Editing a minibinder against an Enterococcus Rgg/GadR/MutR family transcriptional activator

The target is an Enterococcus transcriptional activator containing an Rgg/GadR/MutR family domain.

Target sequence: MNNESFNKEEVQEIKEYLFKADIWMYYELSLFTNSLFIFDLDVIDILFKKVSNSLNTMVVNNTDIFMLVANILSLCFQKNDLNRIRKYIKILNKLSIKNDIMFSHFLKKFYTSLYGYAATGEERYEADLKLHLSYLESIDLKSMAESHRKLYELVKLNISEGSNSNLSE

Starting binder sequence: DEREEKPKRLFKILLRLAMQGFPEVFKEIAEKDGDDDDKDVAEVEFQLEQAKEAMENVLKALAKMQ

Modelled complex:
């Protein structure tokens, strides 16, 4: 609720740098990934196109791209923007994963189930989410489990209030 | 190092913006879980987690630039 309290000149400075950068490297990707909280989703969409256009030339860890898309999805779930969620889920699912990168497999499974739960409310998606969270806790990834549990609980709250509670009252 | 200063500047701005946008983050991160019956509490907790993650990542990026 504090997006409008940001210093406009400082936000603009980061925004201009990212828009002016023609070729993105790890620095631009890292700056963008960590500045998502200052941008509107429309701006994020435009800047993400620059990431997509640079994928063939950008030397970054595959996990870095998964993290960016997951962070964007988290914001889309916070805003309950199902159309954008569907867009970025498709992008997430098209990213290739090496079999030995368990974190990327978790992100794909979790966010896909979270979308199914957000879109339908069906118990099977909720059960999958609880299974994934329980697994993270069982292997001592408690901080990761907690952050994703908070996202799950936000989506669950949105479902229980339905789209009817989107009324600003 | 003049090149190191310019890259750090934008990440330092990000850190300041995160602290400015979420002034309660560092005071309430270690406090008890609130009892939360409504959407506003859940939304605030999610924003605090996002701010914490962003601040940690910005600090890591700044450390790598040394």
């Amino acid at each position: 609720m504090n997006n409008e309290s940001f210093n406009k000149e400082e936000v603009q400075e980061i925004k201009e740098y990212l828009f002016k950068a023609d070729i993105w490297m790890y620095y631009e990707l890292s700056l963008f990934t960590n500045s998502l909280f200052i941008f509107d989703l429309d701006v994020i969409d435009i800047l993400f196109k620059k990431v997509s256009n640079s994928l063939n030339t950008m030397v970054v860890n595959n996990t870095d791209i998964f993290m960016l898309v997951a962070n964007i999805l988290s914001l889309c779930f916070q805003k309950n923007d199902l159309n954008r969620i569907r867009k970025y889920i498709k992008i997430l699912n098209k990213l290739s994963i090496k079999n030995d990168i368990m974190f990327s497999h978790f992100l794909k499974k979790f966010y896909t189930s979270l979308y199914g739960y957000a879109a339908t409310g069906e118990e099977r998606y909720e059960a999958d989410l609880k299974l994934h969270l329980s697994y993270l806790e069982s292997i001592d990834l408690k901080s990761m489990a907690e952050s994703h549990r908070k996202l799950y609980e936000l989506v669950k709250l949105n479902i229980s209030e339905g789209s009817n509670s989107n009324l600003s009252e | 190092d003049e090149r190191e200063e310019k890259p750090k500047r934008l990440f330092k701005i990000l850190l300041r913006l995160a602290m400015q946008g979420f002034p309660e983050v560092f005071k309430e991160i270690a406090e008890k879980d609130g009892d939360d019956d409504d959407k506003d509490v859940a939304e605030v907790e999610f924003q605090l987690e996002q701010a914490k993650e962003a601040m940690e990542n910005v600090l890591k990026a700044l450390a790598k630039m040394q």

Every structure and binding outcome here is computed, not measured.

Q: If R3Y goes into the starting binder, is the complex more or less stable?

A: About equally stable, by prediction. In the binder's first helix, neither Arg3 nor the tyrosine replacing it keeps hold of the target. The starting design remains the incumbent, the best design so far, on which the next step builds.

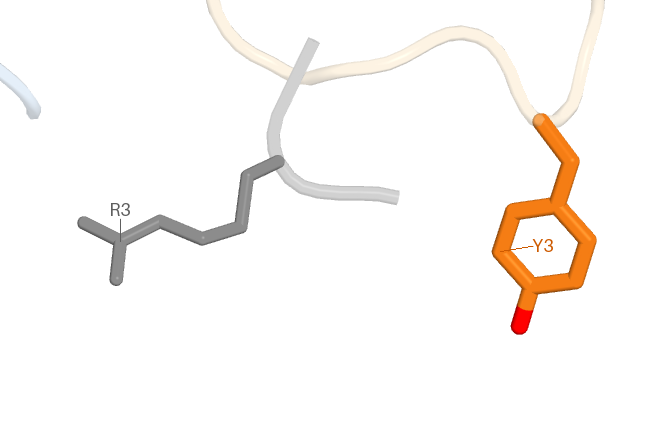
R3Y, with the old binder laid onto the new pose: the old side chain is gray and the new one orange, and target residues, blue in close-ups, are too distant to appear. Only one of the repeated predictions is pictured each time, with dashes for its possible hydrogen bonds; the text counts only contacts that most of the models share.

Q: Should I prioritize L10Q when choosing which binders to make?

A: No particular reason; predicted binding is about level. Binder Leu10, in the first helix, rests against target Glu13, Tyr17 and Leu31. Glutamine still meets target Tyr17 and Leu31 and adds a hydrogen bond to Tyr27, while binder Asn57 loses its bond to target Asn34. These changes may cancel, and the edit is left out.

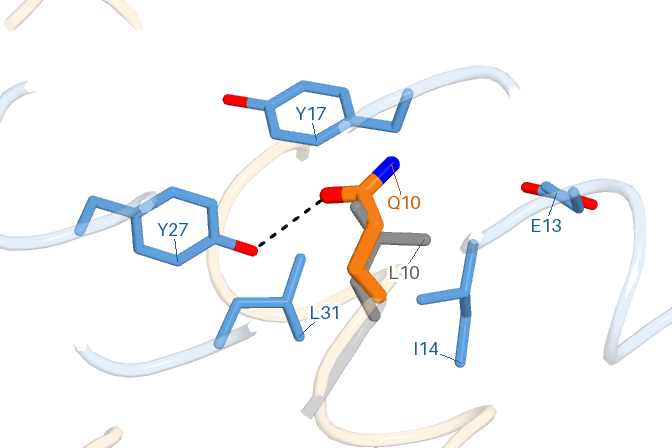
L10Q beside target Glu13, Ile14, Tyr17, Tyr27 and Leu31.

Q: Is I13H harmful or helpful to the complex?

A: Harmful, in the prediction. Binder Ile13, in the first helix, lies against target Glu10 and Ile14. The variant cannot be placed reliably, so its contacts are unknown, but a polar ring may suit target Ile14 less than a branched hydrocarbon does. Isoleucine stays.

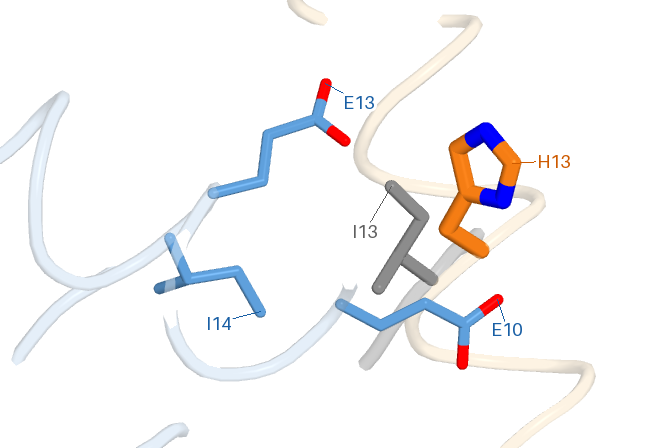
I13H laid onto the earlier design's pose, with target Glu10, Glu13 and Ile14.

Q: How does D38N alter the way the binder recognises the target?

A: Modelled recognition is essentially unchanged. Binder Asp38, in the second helix, has no lasting contact with the target here, and neither does asparagine, which may be why removing the charge matters little. The incumbent stands.

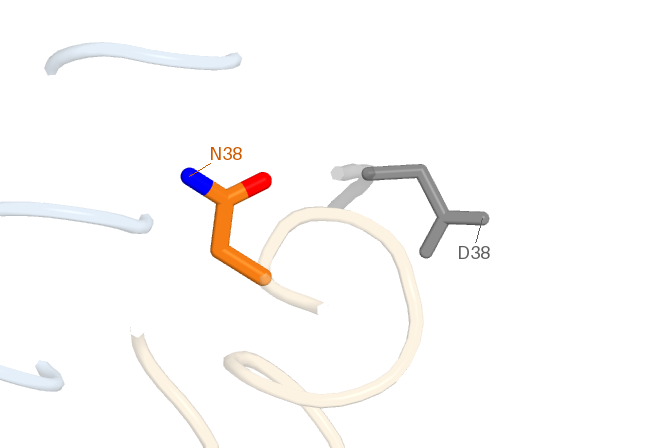
D38N, with the old binder laid onto the new pose and no target residue near enough to draw.

Q: Would the R9L/F11L/V58L variant bind less well than the incumbent?

A: Yes, it is predicted to bind less well. In the incumbent, Arg9 forms a salt bridge with target Glu13, Phe11 covers target Tyr27, Ser30 and Leu31, and Val58 grazes target Asn34. Losing the charge or the ring could be costly, but the variant's placement is uncertain and no single edit can be blamed. All are dropped.

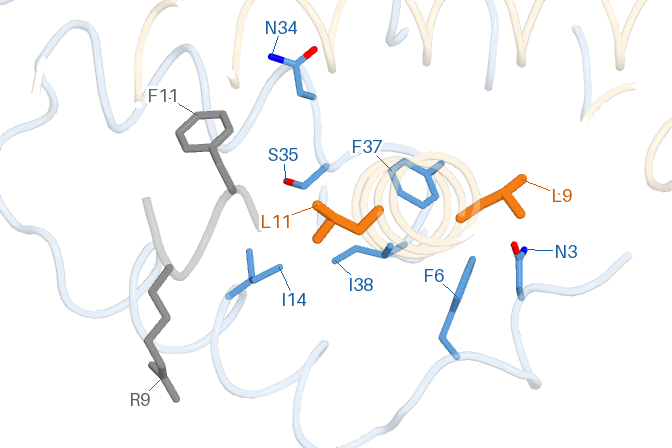
F11L and R9L laid onto the earlier design's pose, with target Asn3, Phe6, Ile14, Asn34, Ser35, Phe37 and Ile38.

Q: True or false: F46I would boost the binder's affinity for the target.

A: True, predicted affinity goes up. Binder Phe46, in the second helix, sits against target Ser74, Gln78, Leu151 and Leu154. Isoleucine trades target Leu151 for Leu75 and adds a backbone hydrogen bond to Gln78, while binder Gln50 also reaches target Leu75. A smaller hydrophobic side chain may let the helix settle better. F46I is carried forward.

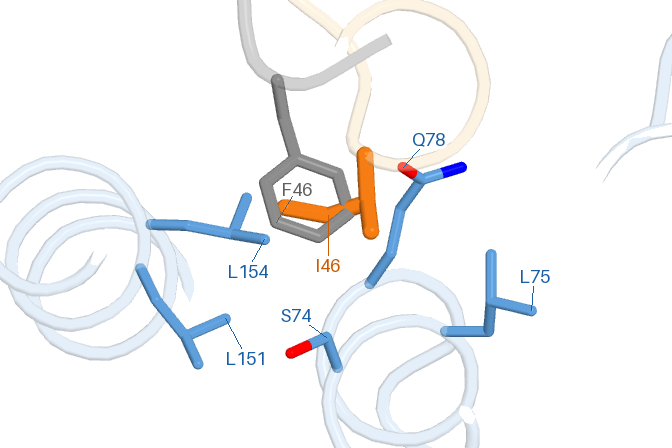
F46I among target Ser74, Leu75, Gln78, Leu151 and Leu154.

Q: If L10K/R16Y/E45S goes into the binder, is the complex more or less stable?

A: Far less stable, by prediction, with no dependable pose. Lysine puts a charge where binder Leu10 meets target Glu13, Tyr17 and Leu31. Tyrosine cannot keep binder Arg16's salt bridge to target Glu10, and serine replaces binder Glu45, which only brushes target Gln78. Partly burying the lysine is one possible cost, but this step does not isolate it. The incumbent stays.

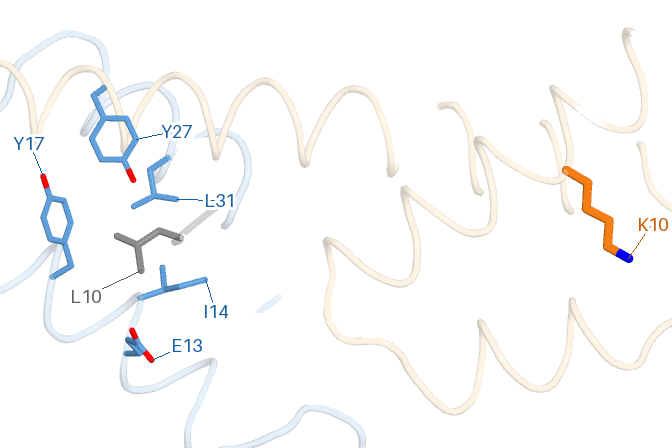
L10K laid onto the earlier design's pose, with target Glu13, Ile14, Tyr17, Tyr27 and Leu31.

Q: Should I prioritize R16Q?

A: No particular reason; computed binding is about the same. Binder Arg16's salt bridge with target Glu10 dwindles to a faint touch, while binder Glu4 gains a hydrogen bond to target Tyr27. The bridge seems dispensable, or its loss is offset. Arginine is retained.

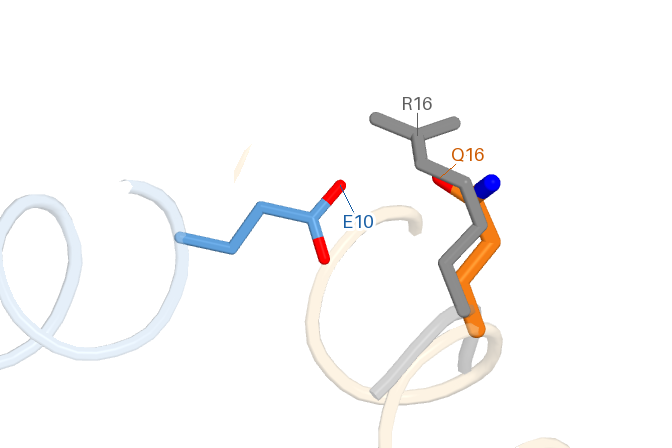
R16Q beside target Glu10.

Q: Is F11N/D38E/Q50A harmful or helpful to the complex?

A: Neither; it is predicted to be roughly neutral, though the binder shifts. Binder Asn11 gives up the phenylalanine's contact with target Leu31 but hydrogen-bonds to target Tyr27. Binder Ala50 loses the glutamine's hold on target Asn71 and Leu75, and binder position 38 stays out of steady contact. New contacts, such as binder Leu17 with target Phe37, may compensate. None of the edits is kept.

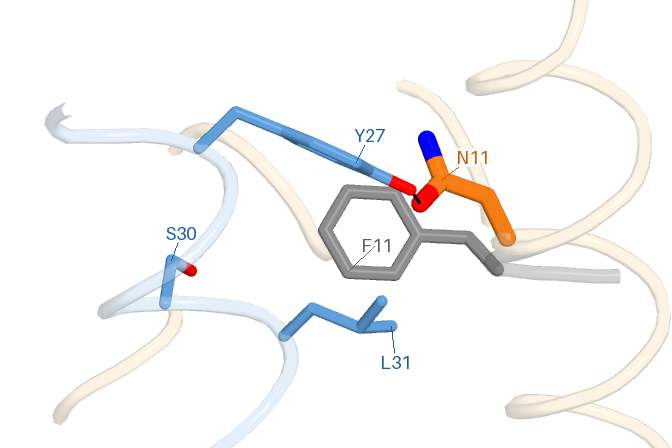
F11N beside target Tyr27, Ser30 and Leu31.

Q: How does R3Y/P7N/E43I alter the way the binder recognises the target?

A: Predicted recognition improves. Binder positions 3 and 43 join the interface: Tyr3 lies against target Tyr27 and hydrogen-bonds to target Glu28, and Ile43 finds a hydrophobic partner in target Leu154. Binder Asn7 keeps the proline's contact with target Tyr27 and adds a hydrogen bond to target Tyr17. R3Y alone is neutral in the starting design, so any benefit from it probably depends on other changes. All three enter the incumbent.

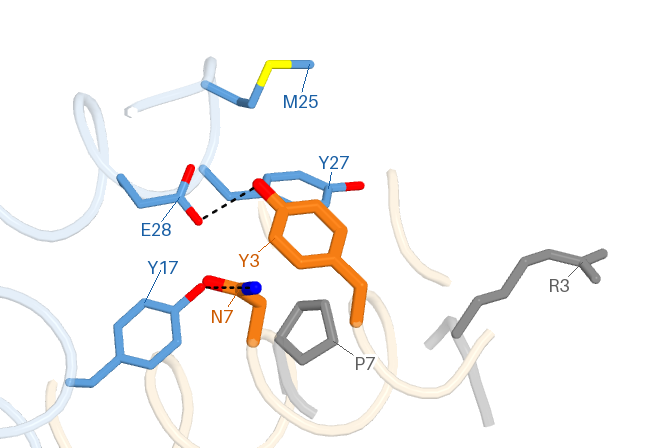
P7N and R3Y with target Tyr17, Met25, Tyr27 and Glu28.

Q: Would the F11Y/E53V/A54K variant bind less well than the incumbent?

A: Yes, far less well, in the prediction. In the incumbent, Phe11 contacts target Ser30 and Leu31, Glu53 skims target Asn34 and Ser147, and Ala54 rests on target Asn34. An added hydroxyl or a long, charged lysine may fit poorly here, but without a trustworthy pose the cause stays open. The set is discarded.

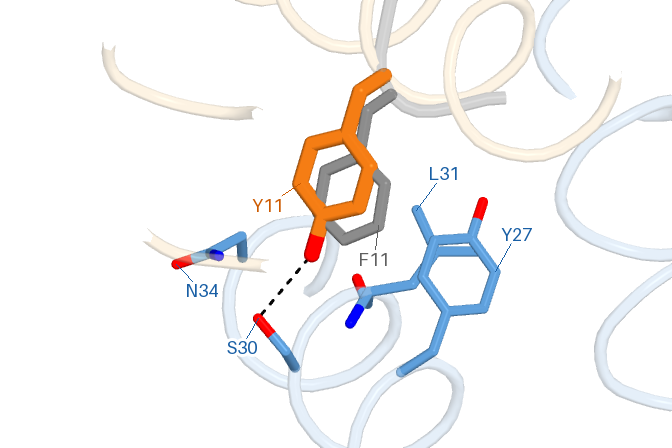
F11Y with target Tyr27, Ser30, Leu31 and Asn34.

Q: True or false: G21E would boost the binder's affinity.

A: False; predicted affinity goes down. Binder Gly21, ending the first helix, only grazes target Ser5 and Phe6. Glutamate presses against target Phe6 and Phe37, whose nonpolar rings are probably poor company for a carboxylate. Binder Glu49 also loses its hydrogen bond to target Ser147. Glycine stays.

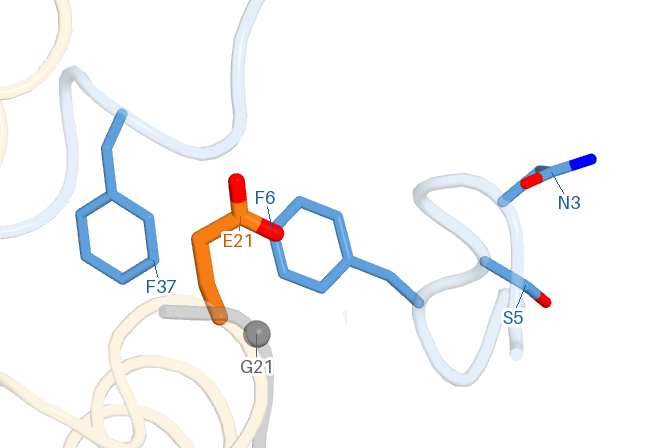
G21E near target Asn3, Ser5, Phe6 and Phe37.

Q: If A54N goes into the binder, is the complex more or less stable?

A: Far more stable, by prediction. In the binder's second helix, Asn54 lies against target Asn34 just as alanine does, while binder Gln50 loses hydrogen bonds to target Ser74 and Gln78. An amide may suit its polar neighbour, but no new bond appears, and the contacts do not explain so large a gain. A54N joins the incumbent.

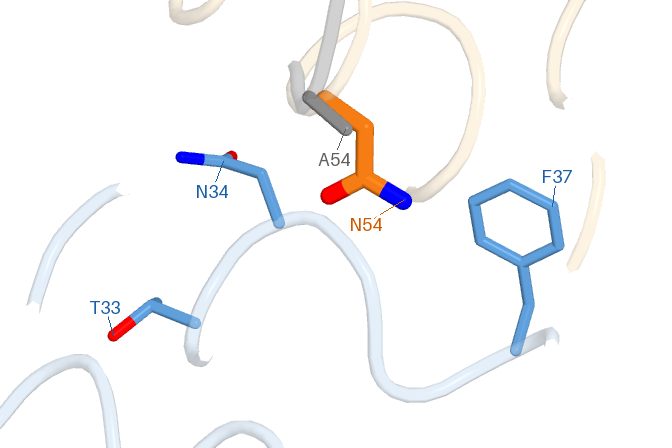
A54N beside target Thr33, Asn34 and Phe37.

Q: Should I prioritize A18L when choosing what to make?

A: No particular reason; expected binding is about level. Binder Ala18, in the first helix, already touches target Phe37. The larger leucine finds no further partner, and binder Leu17 loses contact with target Glu10. Extra bulk seems tolerated but unrewarded, so alanine remains.

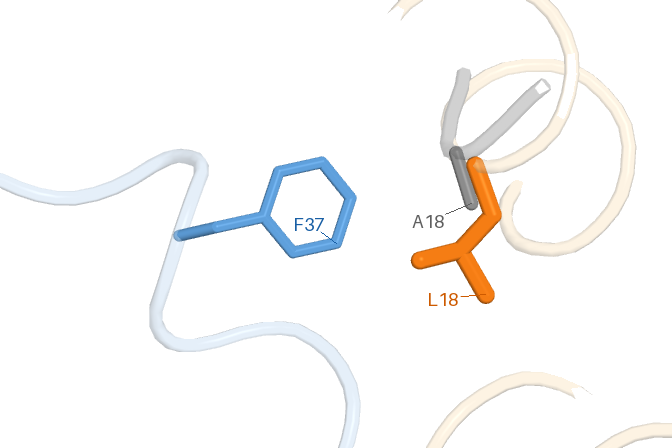
A18L beside target Phe37.

Q: Is G21E/D38E/Q50A harmful or helpful to the complex?

A: Very harmful, as modelled. Binder Glu21 again meets target Phe6 and Phe37. Binder Asp38 by now contacts target Leu157, which glutamate fails to do, and Q50A removes a light touch on target Asn71. G21E is a likely contributor, given its result alone. The other edits belong to an earlier neutral set, but may cost more in this incumbent. None is adopted.

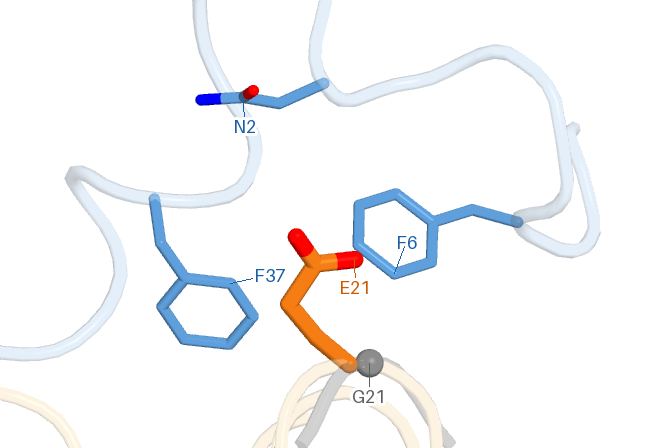
G21E with target Asn2, Phe6 and Phe37.

Q: How does K39I alter the way the binder recognises the target?

A: Predicted recognition worsens sharply. Binder Lys39, in the second helix, lies along target Leu154, hydrogen-bonds to target Asn158 and forms a salt bridge with target Glu161. Isoleucine touches target Leu157, Asn158 and Glu161 but can make neither polar interaction, which probably accounts for much of the loss. Lysine stays.

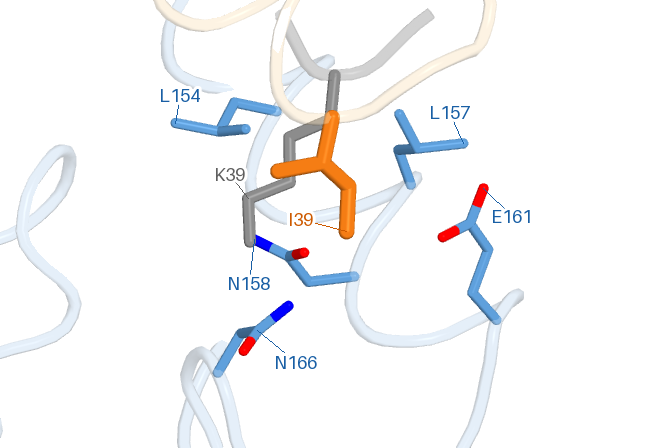
K39I with target Leu154, Leu157, Asn158, Glu161 and Asn166.

Q: Would the N57S variant bind less well than the incumbent?

A: Yes, it is expected to bind far less well. Binder Asn57, in the second helix, both nestles against target Asn34 and hydrogen-bonds to it. The shorter serine keeps only a hydrogen bond, and binder Glu49 loses its bond to target Ser147 and its salt bridge with target Lys150. Asparagine may help position the whole helix, and it is kept.

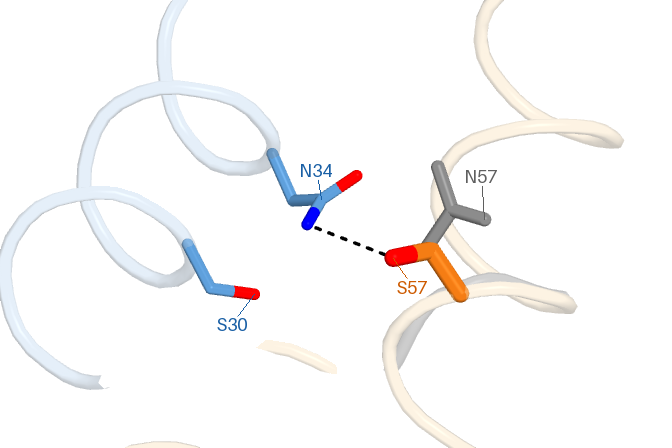
N57S beside target Ser30 and Asn34.

Q: True or false: Y3W/N7H/R9M would boost the binder's affinity.

A: False; computed affinity falls steeply. Binder Trp3 still meets target Tyr27 but loses the tyrosine's contact and hydrogen bond with target Glu28. Binder His7 preserves the asparagine's contacts with target Tyr17 and Tyr27, while binder Met9 touches target Glu13 without a salt bridge. The lost polar pairings are plausible causes, though their shares are unknown. The incumbent holds.

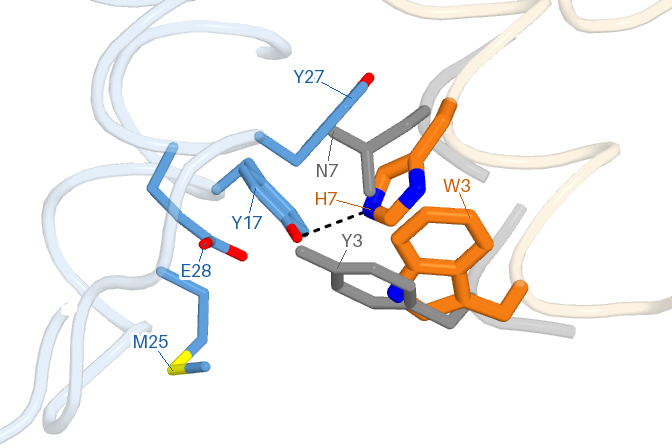
N7H and Y3W with target Tyr17, Met25, Tyr27 and Glu28.

Q: If E28K goes into the binder, is the complex more or less stable?

A: About equally stable, by prediction. Binder Glu28 sits in a loop without a steady partner on the target, and lysine merely brushes target Met1 and Asn2. Binder Phe22 loses contact with target Phe37, with little apparent net effect. The edit is not carried forward.

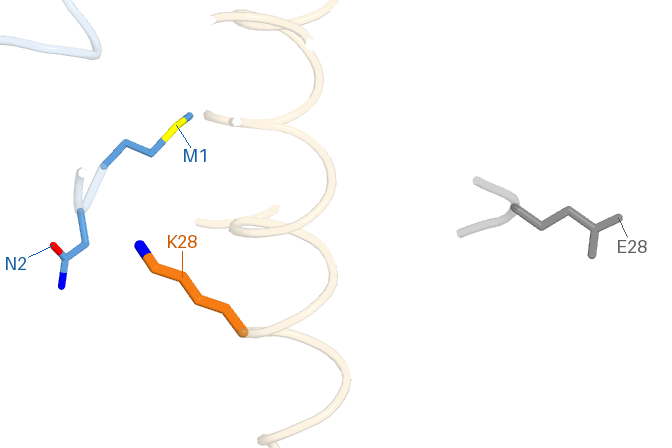
E28K, with the old binder laid onto the new pose, near target Met1 and Asn2.

The best design overall carries R3Y/P7N/E43I/F46I/A54N. It is predicted to bind far better than the start, and its interface is modelled with confidence.

Final binder sequence: DEYEEKNKRLFKILLRLAMQGFPEVFKEIAEKDGDDDDKDVAIVEIQLEQAKENMENVLKALAKMQ

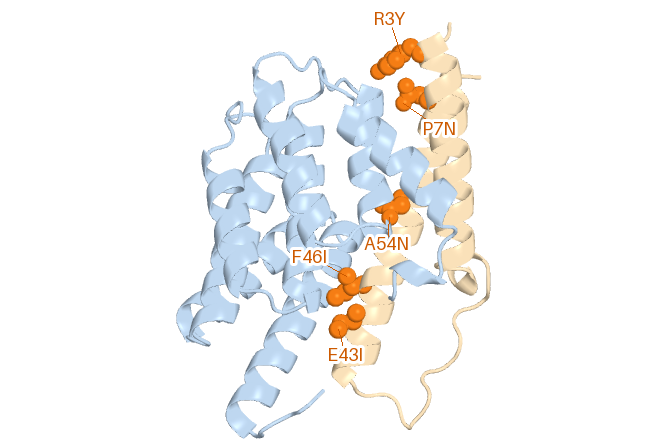
The whole final complex, with the target pale blue, the binder pale orange and the side chains that differ from the start as orange spheres.

On the binder's first helix, the predictions favor a hydrophobic face of Leu10, Phe11, Ile13, Leu14 and Leu17, covering target Ile14, Tyr17, Leu31, Phe37 and Ile38. Polar pairings border it: binder Tyr3 with target Glu28, binder Asn7 with target Tyr17, and binder Arg9 with target Glu13, although support for these comes from combined edits. There is some latitude, since the binder tolerates glutamine at 10 or 16, leucine at 18 and, in one combination, asparagine at 11.

On the second helix, they favor isoleucine over phenylalanine at binder position 46, facing target Gln78, Leu151 and Leu154, with binder Ile43 alongside as part of a combined gain. They also favor asparagines at binder positions 54 and 57 against target Asn34, and lysine at 39 to reach target Asn158 and Glu161. Binder Glu49 pairs with target Ser147 and Lys150, and several poorer variants loosen that hold.

The predictions argue against histidine at binder position 13, glutamate at 21 beside the target's phenylalanines, isoleucine in place of the charged Lys39, and shortening Asn57 to serine. Single edits at positions with no steady target contact bring little predicted change.